# Mutating a nanobody against archaeal ribonuclease P protein component 1

The target is ribonuclease P protein component 1 from Archaea.

Target sequence: MHELTGLRVRVVLATDGGMIGMEGTVMNETRETLVIEDGHERIVPKRGTTFEFTLDDGSTSVLEGDAIAYRPEDRIKRAGDHRRRSRG

Starting nanobody (both chains numbered sequentially): QVQLQESGGGLVQAGGSLRLSCAASGSTSSILIMGWYRQAPGKEREQVAGINRAGITGYADSVKGRFTISRDNDTVYLQMNSLKPEDTAVYYCAALAKNPRNPRGSIYYWGQGTQVTVSS

This is the structural model for those sequences.
């Protein structure tokens, strides 16, 4: 399970103003996108987008999509590592 | 902690302009995004514009082309041109920052709000 998959997410900054305020659950992640569900699946580009995630402990964390656009290899490699589940 | 001080609101005729300012103080290195929200009577608060430290900006569709957000260090500005009566609202400066109690988390700081009234 990827670190971001399953988390609640909100788009807090985006160059496409139609995405600002979009909120849902991360269903999938590619190198360049997050797939977010809020009744329907939507593909949201990482570049130019800032995301606010709700973590397992209920706190929020902000990630710049540009900073995570090159991480699919790290998340794939971690699949065989630790799966210290989110506590919920 | 972060404190936000807004200024620049007021009454203006439709078609006019205003410039809002918001100065951040305190633990400003923790700020990730600064921006503006607004709330009109009977409506939910909505994001108007935001800017991150890299200078990437975002605007709500309703203000794009008329409003410009900019930043000079820890002060952000909202230049509001071609104002319309529907822009009437209380405008709040907001800062989204790293949470000092949980470095993986974030927290919002808010200004007190400044009234913008656009008359026809």
């Amino acid at each position: 399970m990827h670190e971001l998959t399953g988390l609640r997410v909100r788009v807090v900054l985006a160059t496409d103003g139609g995405m600002i305020g979009m909120e849902g659950t991360v269903m999938n992640e590619t190198r360049e996108t997050l797939v977010i569900e809020d009744g329907h699946e939507r593909i949201v580009p990482k570049r130019g987008t800032t995301f606010e995630f709700t973590l397992d402990d209920g706190s929020t964390s902000v990630l710049e999509g540009d900073a995570i656009a090159y991480r699919p290899e790290d998340r794939i490699k971690r699949a065989g590592d630790h799966r210290r589940r989110s506590r919920g | 902690q972060v404190q936000l001080q807004e200024s620049g609101g007021g009454l203006v005729q439709a078609g006019g302009s205003l410039r809002l300012s918001c100065a951040a103080s305190g633990s400003t290195s923790s700020i990730l995004i600064m921006g503006w929200y607004r709330q009109a009577p009977g409506k939910e608060r909505e994001q108007v514009a935001g800017i991150n430290r890299a200078g990437i900006t975002g605007y709500a569709d309703s203000v794009k082309g008329r409003f410009t957000i900019s930043r000079d260090n820890d002060t952000v500005y909202l230049q509001m041109n071609s104002l319309k009566p529907e822009d009437t609202a209380v405008y709040y400066c907001a800062a989204l920052a790293k949470n000092p109690r949980n470095p993986r988390g974030s927290i919002y700081y808010w200004g007190q709000g400044t009234q913008v009234t656009v008359s026809s």

All structures and binding outcomes here are computed, not measured.

## CDR2 and the middle of CDR3

The first mutant changes binder isoleucine 51 to proline and isoleucine 56 to leucine. Both CDR2 isoleucines graze the target's Leu13, and Ile56 also brushes its Thr15. Checked in silico, the pair looks like a binding downgrade, with no reliable pose. Proline may distort the backbone leading into CDR2, though the mutations aren't separated. The starting design stays the baseline.

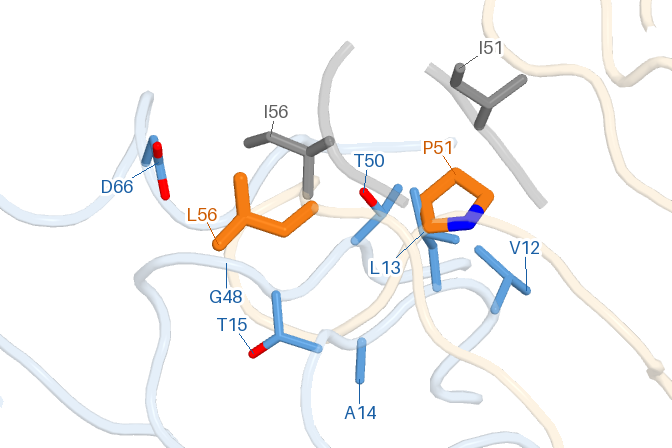
Isoleucine 51 to proline and isoleucine 56 to leucine, overlaid on the earlier pose near target Leu13 and Thr15, with old side chains gray, new ones orange and target residues blue. Here and below, any dashes link polar atoms that lie close in one sampled model; the text follows the consensus of the predictions, so the two can differ.

Next come asparagine 52 to aspartate and glycine 105 to leucine. CDR2's Asn52 rests on target Leu13, while CDR3's Gly105 skims target Thr60. Modelled in complex, this mutant seems no different as a binder. Asp52 keeps the contact and Leu105 reaches target Ser59, for no net benefit. Neither is kept.

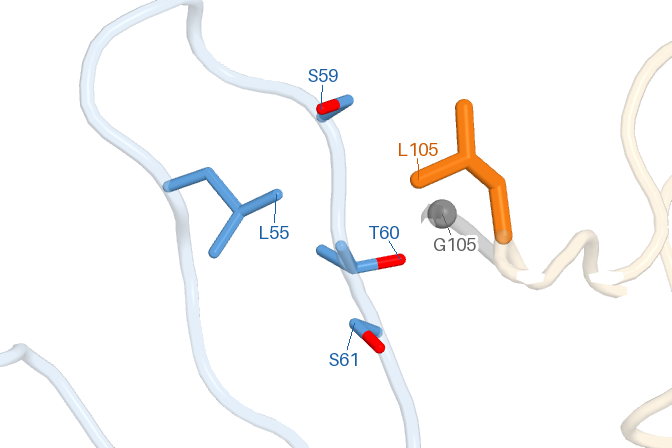
Glycine 105 to leucine beside target Leu55, Ser59, Thr60 and Ser61.

Now take tyrosine 59 to histidine with isoleucine 107 to valine. CDR2's Tyr59 lightly touches target Ala14, Gly17 and Ile20, and CDR3's Ile107 has no lasting contact. The pair is predicted to improve binding and becomes the baseline. Contacts at both positions are unchanged, but the binder's framework Asp61 settles against target Gly17, despite nearing the like charge of target Asp16. Smaller side chains may allow closer seating.

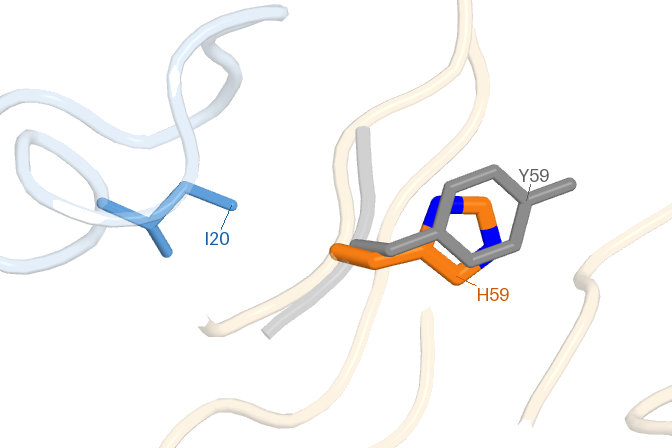
Tyrosine 59 to histidine beside target Ile20.

Arginine 104 to glutamate comes with another try of glycine 105 to leucine. Arg104 makes a backbone hydrogen bond to target Ser61, and Gly105 skims target Thr60. For this pair, predicted binding improves, and both are kept. The hydrogen bond survives the charge reversal, as a main-chain bond can. Leu105 lies against target Ser59, and binder Leu96 picks up target Val12. The added packing may help, but neither mutation is tested alone.

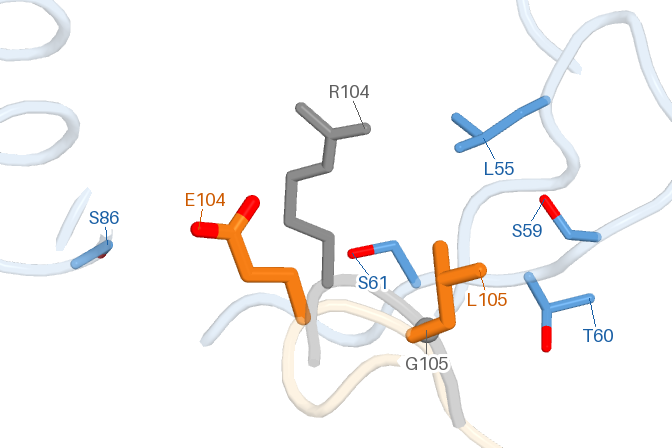
Arginine 104 to glutamate and glycine 105 to leucine near target Ser59, Thr60 and Ser61, with the old binder overlaid on the new pose.

## CDR1, CDR2 and the base of CDR3

The next mutant changes isoleucine 33 to glutamate and isoleucine 56 to threonine. CDR1's Ile33 sits against target Val12, Leu13 and Thr50, while Ile56 brushes target Leu13 and Thr15. Predicted affinity stands far below the baseline's, and no convincing pose emerges. Burying a carboxylate on that largely nonpolar patch is the likely problem. Both are dropped.

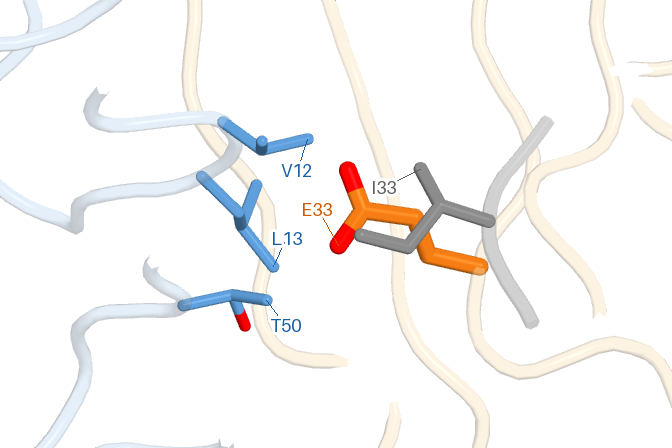
Isoleucine 33 to glutamate beside target Val12, Leu13 and Thr50.

In CDR3, leucine 96 goes to phenylalanine and tyrosine 108 to arginine. Leu96 covers target Val12 and Val62, and Tyr108 hydrogen-bonds to target Arg10 while leaning on target Glu52. In silico, this looks like a binding upgrade, and it becomes the baseline. Phe96 holds both valines and reaches Glu52, Arg108 forms a salt bridge with Glu52, and binder Ser106 gains packing against target Ser61. Together these plausibly outweigh the lost hydrogen bond and Arg108's proximity to positive Arg10.

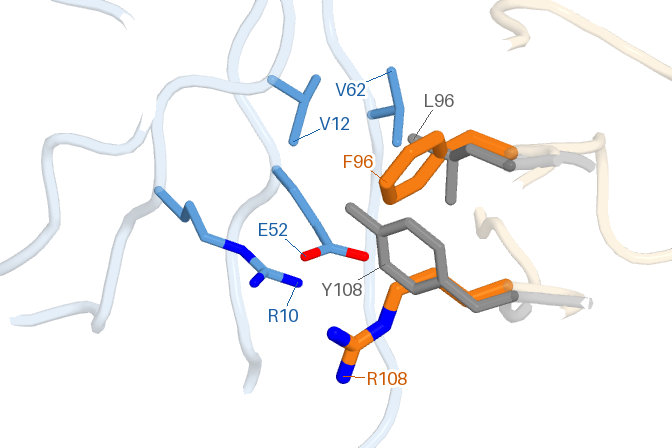
Leucine 96 to phenylalanine and tyrosine 108 to arginine among target Arg10, Val12, Glu52 and Val62.

## CDR2 beside the target's Leu13

Isoleucine 56 to lysine replaces a residue that only grazes target Leu13 and Thr15. The modelled mutant seems to bind no differently and isn't kept. Lys56 brushes target Leu13 and Gly48, and binder Asp61 hydrogen-bonds to the backbone of target Gly18 while nearing target Asp16. Position 56 is probably exposed enough to leave a charge in water.

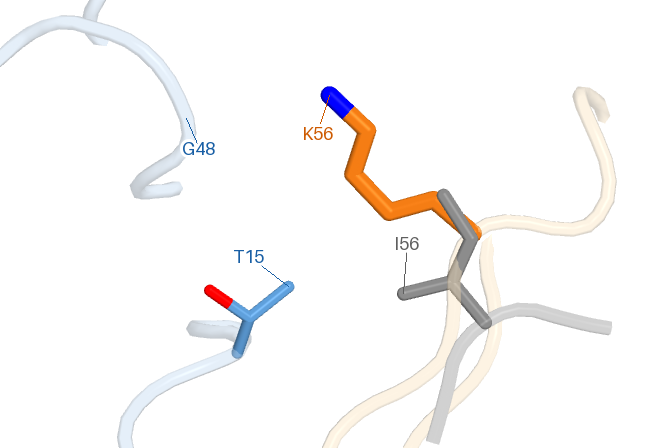
Isoleucine 56 to lysine near target Thr15 and Gly48.

Isoleucine 51 to histidine alters the other light contact with target Leu13. It has no predicted effect on binding, so the baseline stands. His51 grazes the same residue, and binder Asp61 makes the same new contacts as in the previous mutant. This side chain apparently contributes little directly.

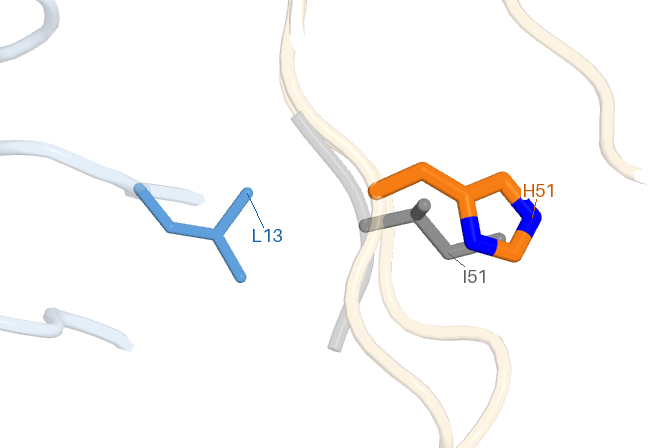
Isoleucine 51 to histidine beside target Leu13.

## CDR3 against the target's strands

Histidine 59 to tyrosine and phenylalanine 96 to leucine restore two starting residues. His59 skims target Ala14, Gly17 and Ile20, and Phe96 contacts target Val12, Glu52 and Val62. With these reversions, predicted binding suffers, so neither stays. Leu96 falls short of Glu52, Tyr59 loses Ala14, and binder Ser106 stops packing against target Ser61, although binder Ile33 regains Val12. Thinner packing is a plausible cause, but either reversion could be responsible.

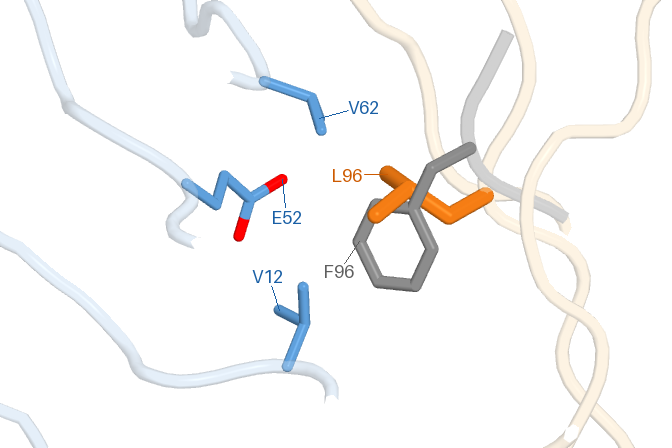
Phenylalanine 96 to leucine near target Val12, Glu52 and Val62.

Next are leucine 105 to phenylalanine and serine 106 to methionine. Leu105 now lightly touches target Leu55 and Ser59 through Ser61. Ser106 hydrogen-bonds to target Thr60 through both backbone and side chain, and nestles against target Ser61 and Val62. Computed affinity falls far below the baseline's, with no dependable pose, and both are discarded. Methionine lacks serine's hydroxyl, and two bulkier neighbours could push the loop off the target's strand.

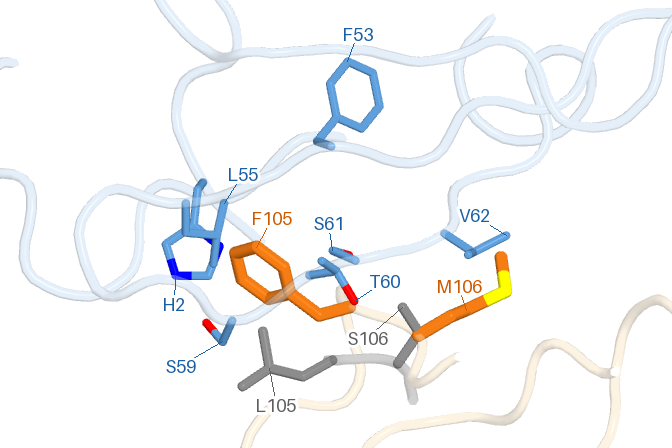
Leucine 105 to phenylalanine and serine 106 to methionine, overlaid on the earlier pose by target Ser59 through Val62.

## CDR1 at the target's Thr50

Isoleucine 33 to leucine reshapes a side chain resting on target Leu13 and Thr50. Checked in silico, it looks like a binding upgrade and becomes the baseline. Leu33 packs against Thr50 alone, so the contacts don't explain the gain. Moving the branch away from the backbone may simply fit better.

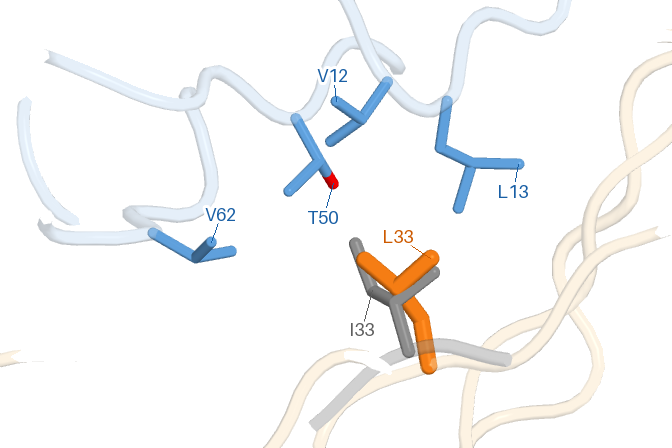
Isoleucine 33 to leucine among target Val12, Leu13, Thr50 and Val62.

Leucine 33 to aspartate then changes that same contact with target Thr50. In the model, this mutant seems a far weaker binder and finds no trustworthy pose, so Leu33 stays. As with glutamate, stripping water from an acid at a nonpolar patch is probably too costly.

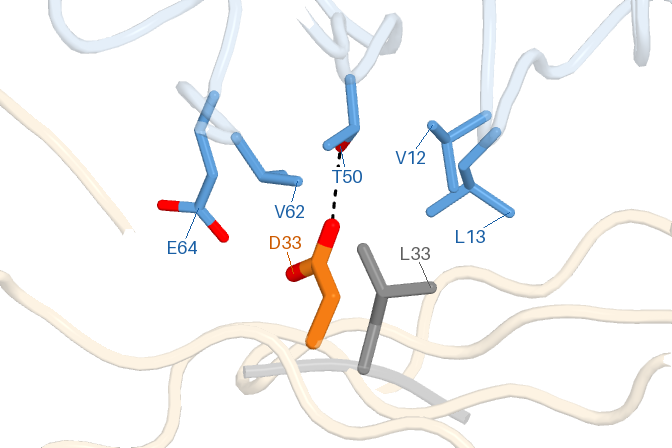
Leucine 33 to aspartate near target Val12, Leu13, Thr50 and Glu64.

## CDR2 and the interface rim

Isoleucine 51 to serine is paired with histidine 59 to tyrosine. Ile51 grazes target Leu13, and His59 skims target Ala14, Gly17 and Ile20. The pair is predicted to weaken binding and is dropped. Those contacts persist, and binder Ser106 even adds a hydrogen bond to target Val62's backbone, so the cause is unclear. Both mutants restoring Tyr59 fare worse, which suggests a preference for histidine without isolating it.

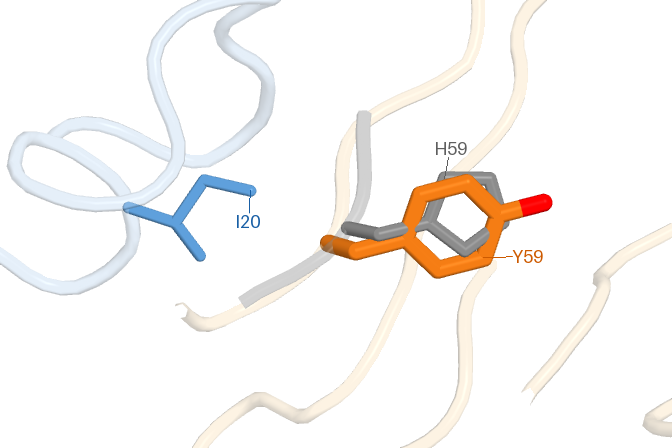
Histidine 59 to tyrosine beside target Ile20.

Glycine 55 to aspartate in CDR2 and proline 100 to leucine in CDR3 involve residues with no persistent target contact. Here predicted binding is unaffected, and neither is kept. The replacements make no steady contact either, presumably facing solvent.

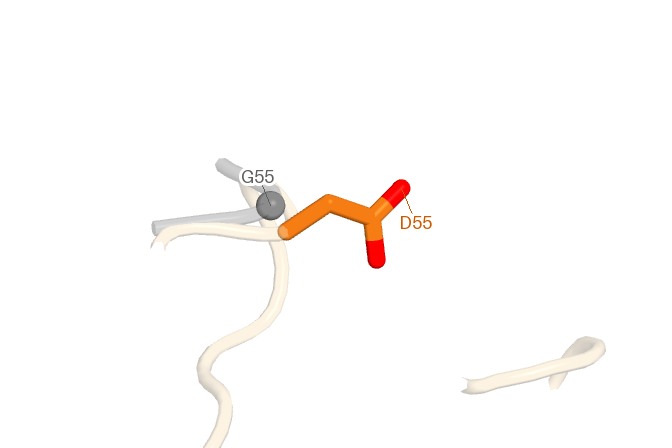
Glycine 55 to aspartate, with no target residue close enough to draw.

Isoleucine 56 to threonine returns alone, again replacing light contacts with target Leu13 and Thr15. Predicted affinity stands level with the baseline's, so it isn't adopted. Thr56 keeps both contacts, and binder Leu33 picks up target Val12. Though the baseline has since changed, this points to Glu33 as the cause of the earlier collapse.

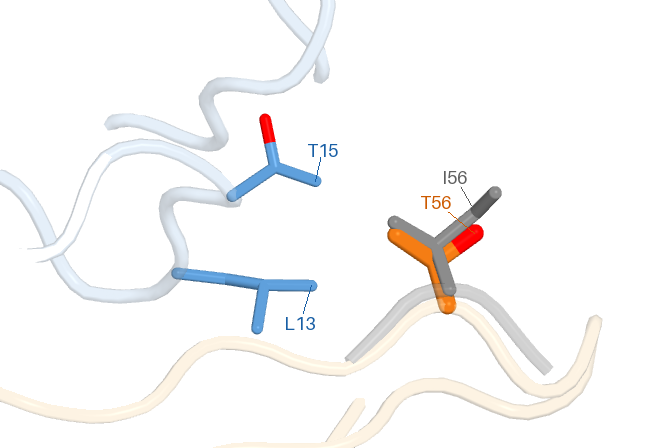
Isoleucine 56 to threonine beside target Leu13 and Thr15.

In CDR2, asparagine 52 goes to isoleucine and threonine 57 to valine. Asn52 rests on target Leu13, and Thr57 brushes target Leu13 through Thr15. In silico, the pair looks like a binding downgrade and is dropped. Val57 keeps its contacts and binder Leu33 gains target Val12 and Leu13, but Ile52 shifts onto target Glu64. A greasy side chain against a carboxylate may be the cost, though Val57 could contribute.

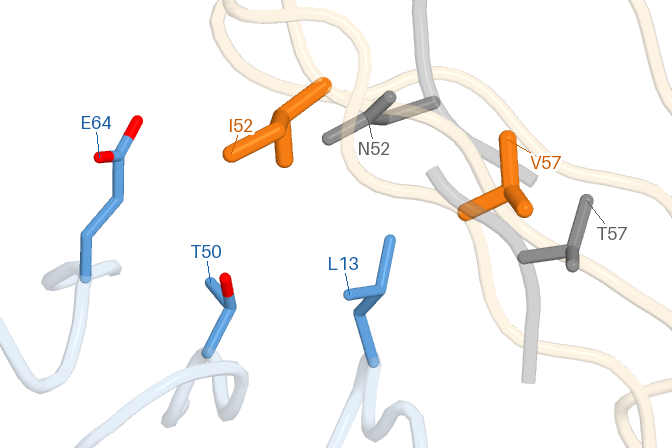
Asparagine 52 to isoleucine and threonine 57 to valine near target Leu13, Thr50 and Glu64.

## What this target wants

The best design carries Leu33, His59, Phe96, Glu104, Leu105, Val107 and Arg108. It is predicted to bind far better than the start, with a confidently modelled interface.

Final sequence: QVQLQESGGGLVQAGGSLRLSCAASGSTSSILLMGWYRQAPGKEREQVAGINRAGITGHADSVKGRFTISRDNDTVYLQMNSLKPEDTAVYYCAAFAKNPRNPELSVRYWGQGTQVTVSS

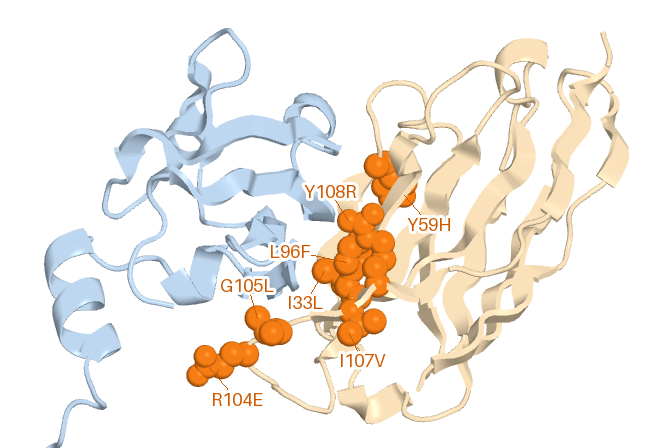
The final complex, with the target pale blue, the binder pale orange and mutated side chains as orange spheres.

The predictions favor nonpolar cover for the target's Val12, Thr50 and Val62, supplied by binder Leu32, Leu33 and Phe96. They also favor CDR3 lying along target Ser59 through Val62, with Leu105 packing, the backbone of 104 hydrogen-bonding, and a small hydroxyl side chain at 106 gripping Thr60. Arg108 supplies a positive partner for target Glu52, though it is only tested alongside Phe96.

On the other flank, the favored design keeps a small polar residue at 52 against target Leu13 and histidine at 59. Its untested framework residues Gln47 and Asp61 contact target Val12, Ile20 and Gly17. Binder positions 55, 56 and 100 look tolerant but offer no predicted gain.

Above all, the models argue against an acid at 33 or extra bulk at 105 and 106 together. Proline or serine at 51 and isoleucine at 52 also warrant caution, although each appears only in a double mutant.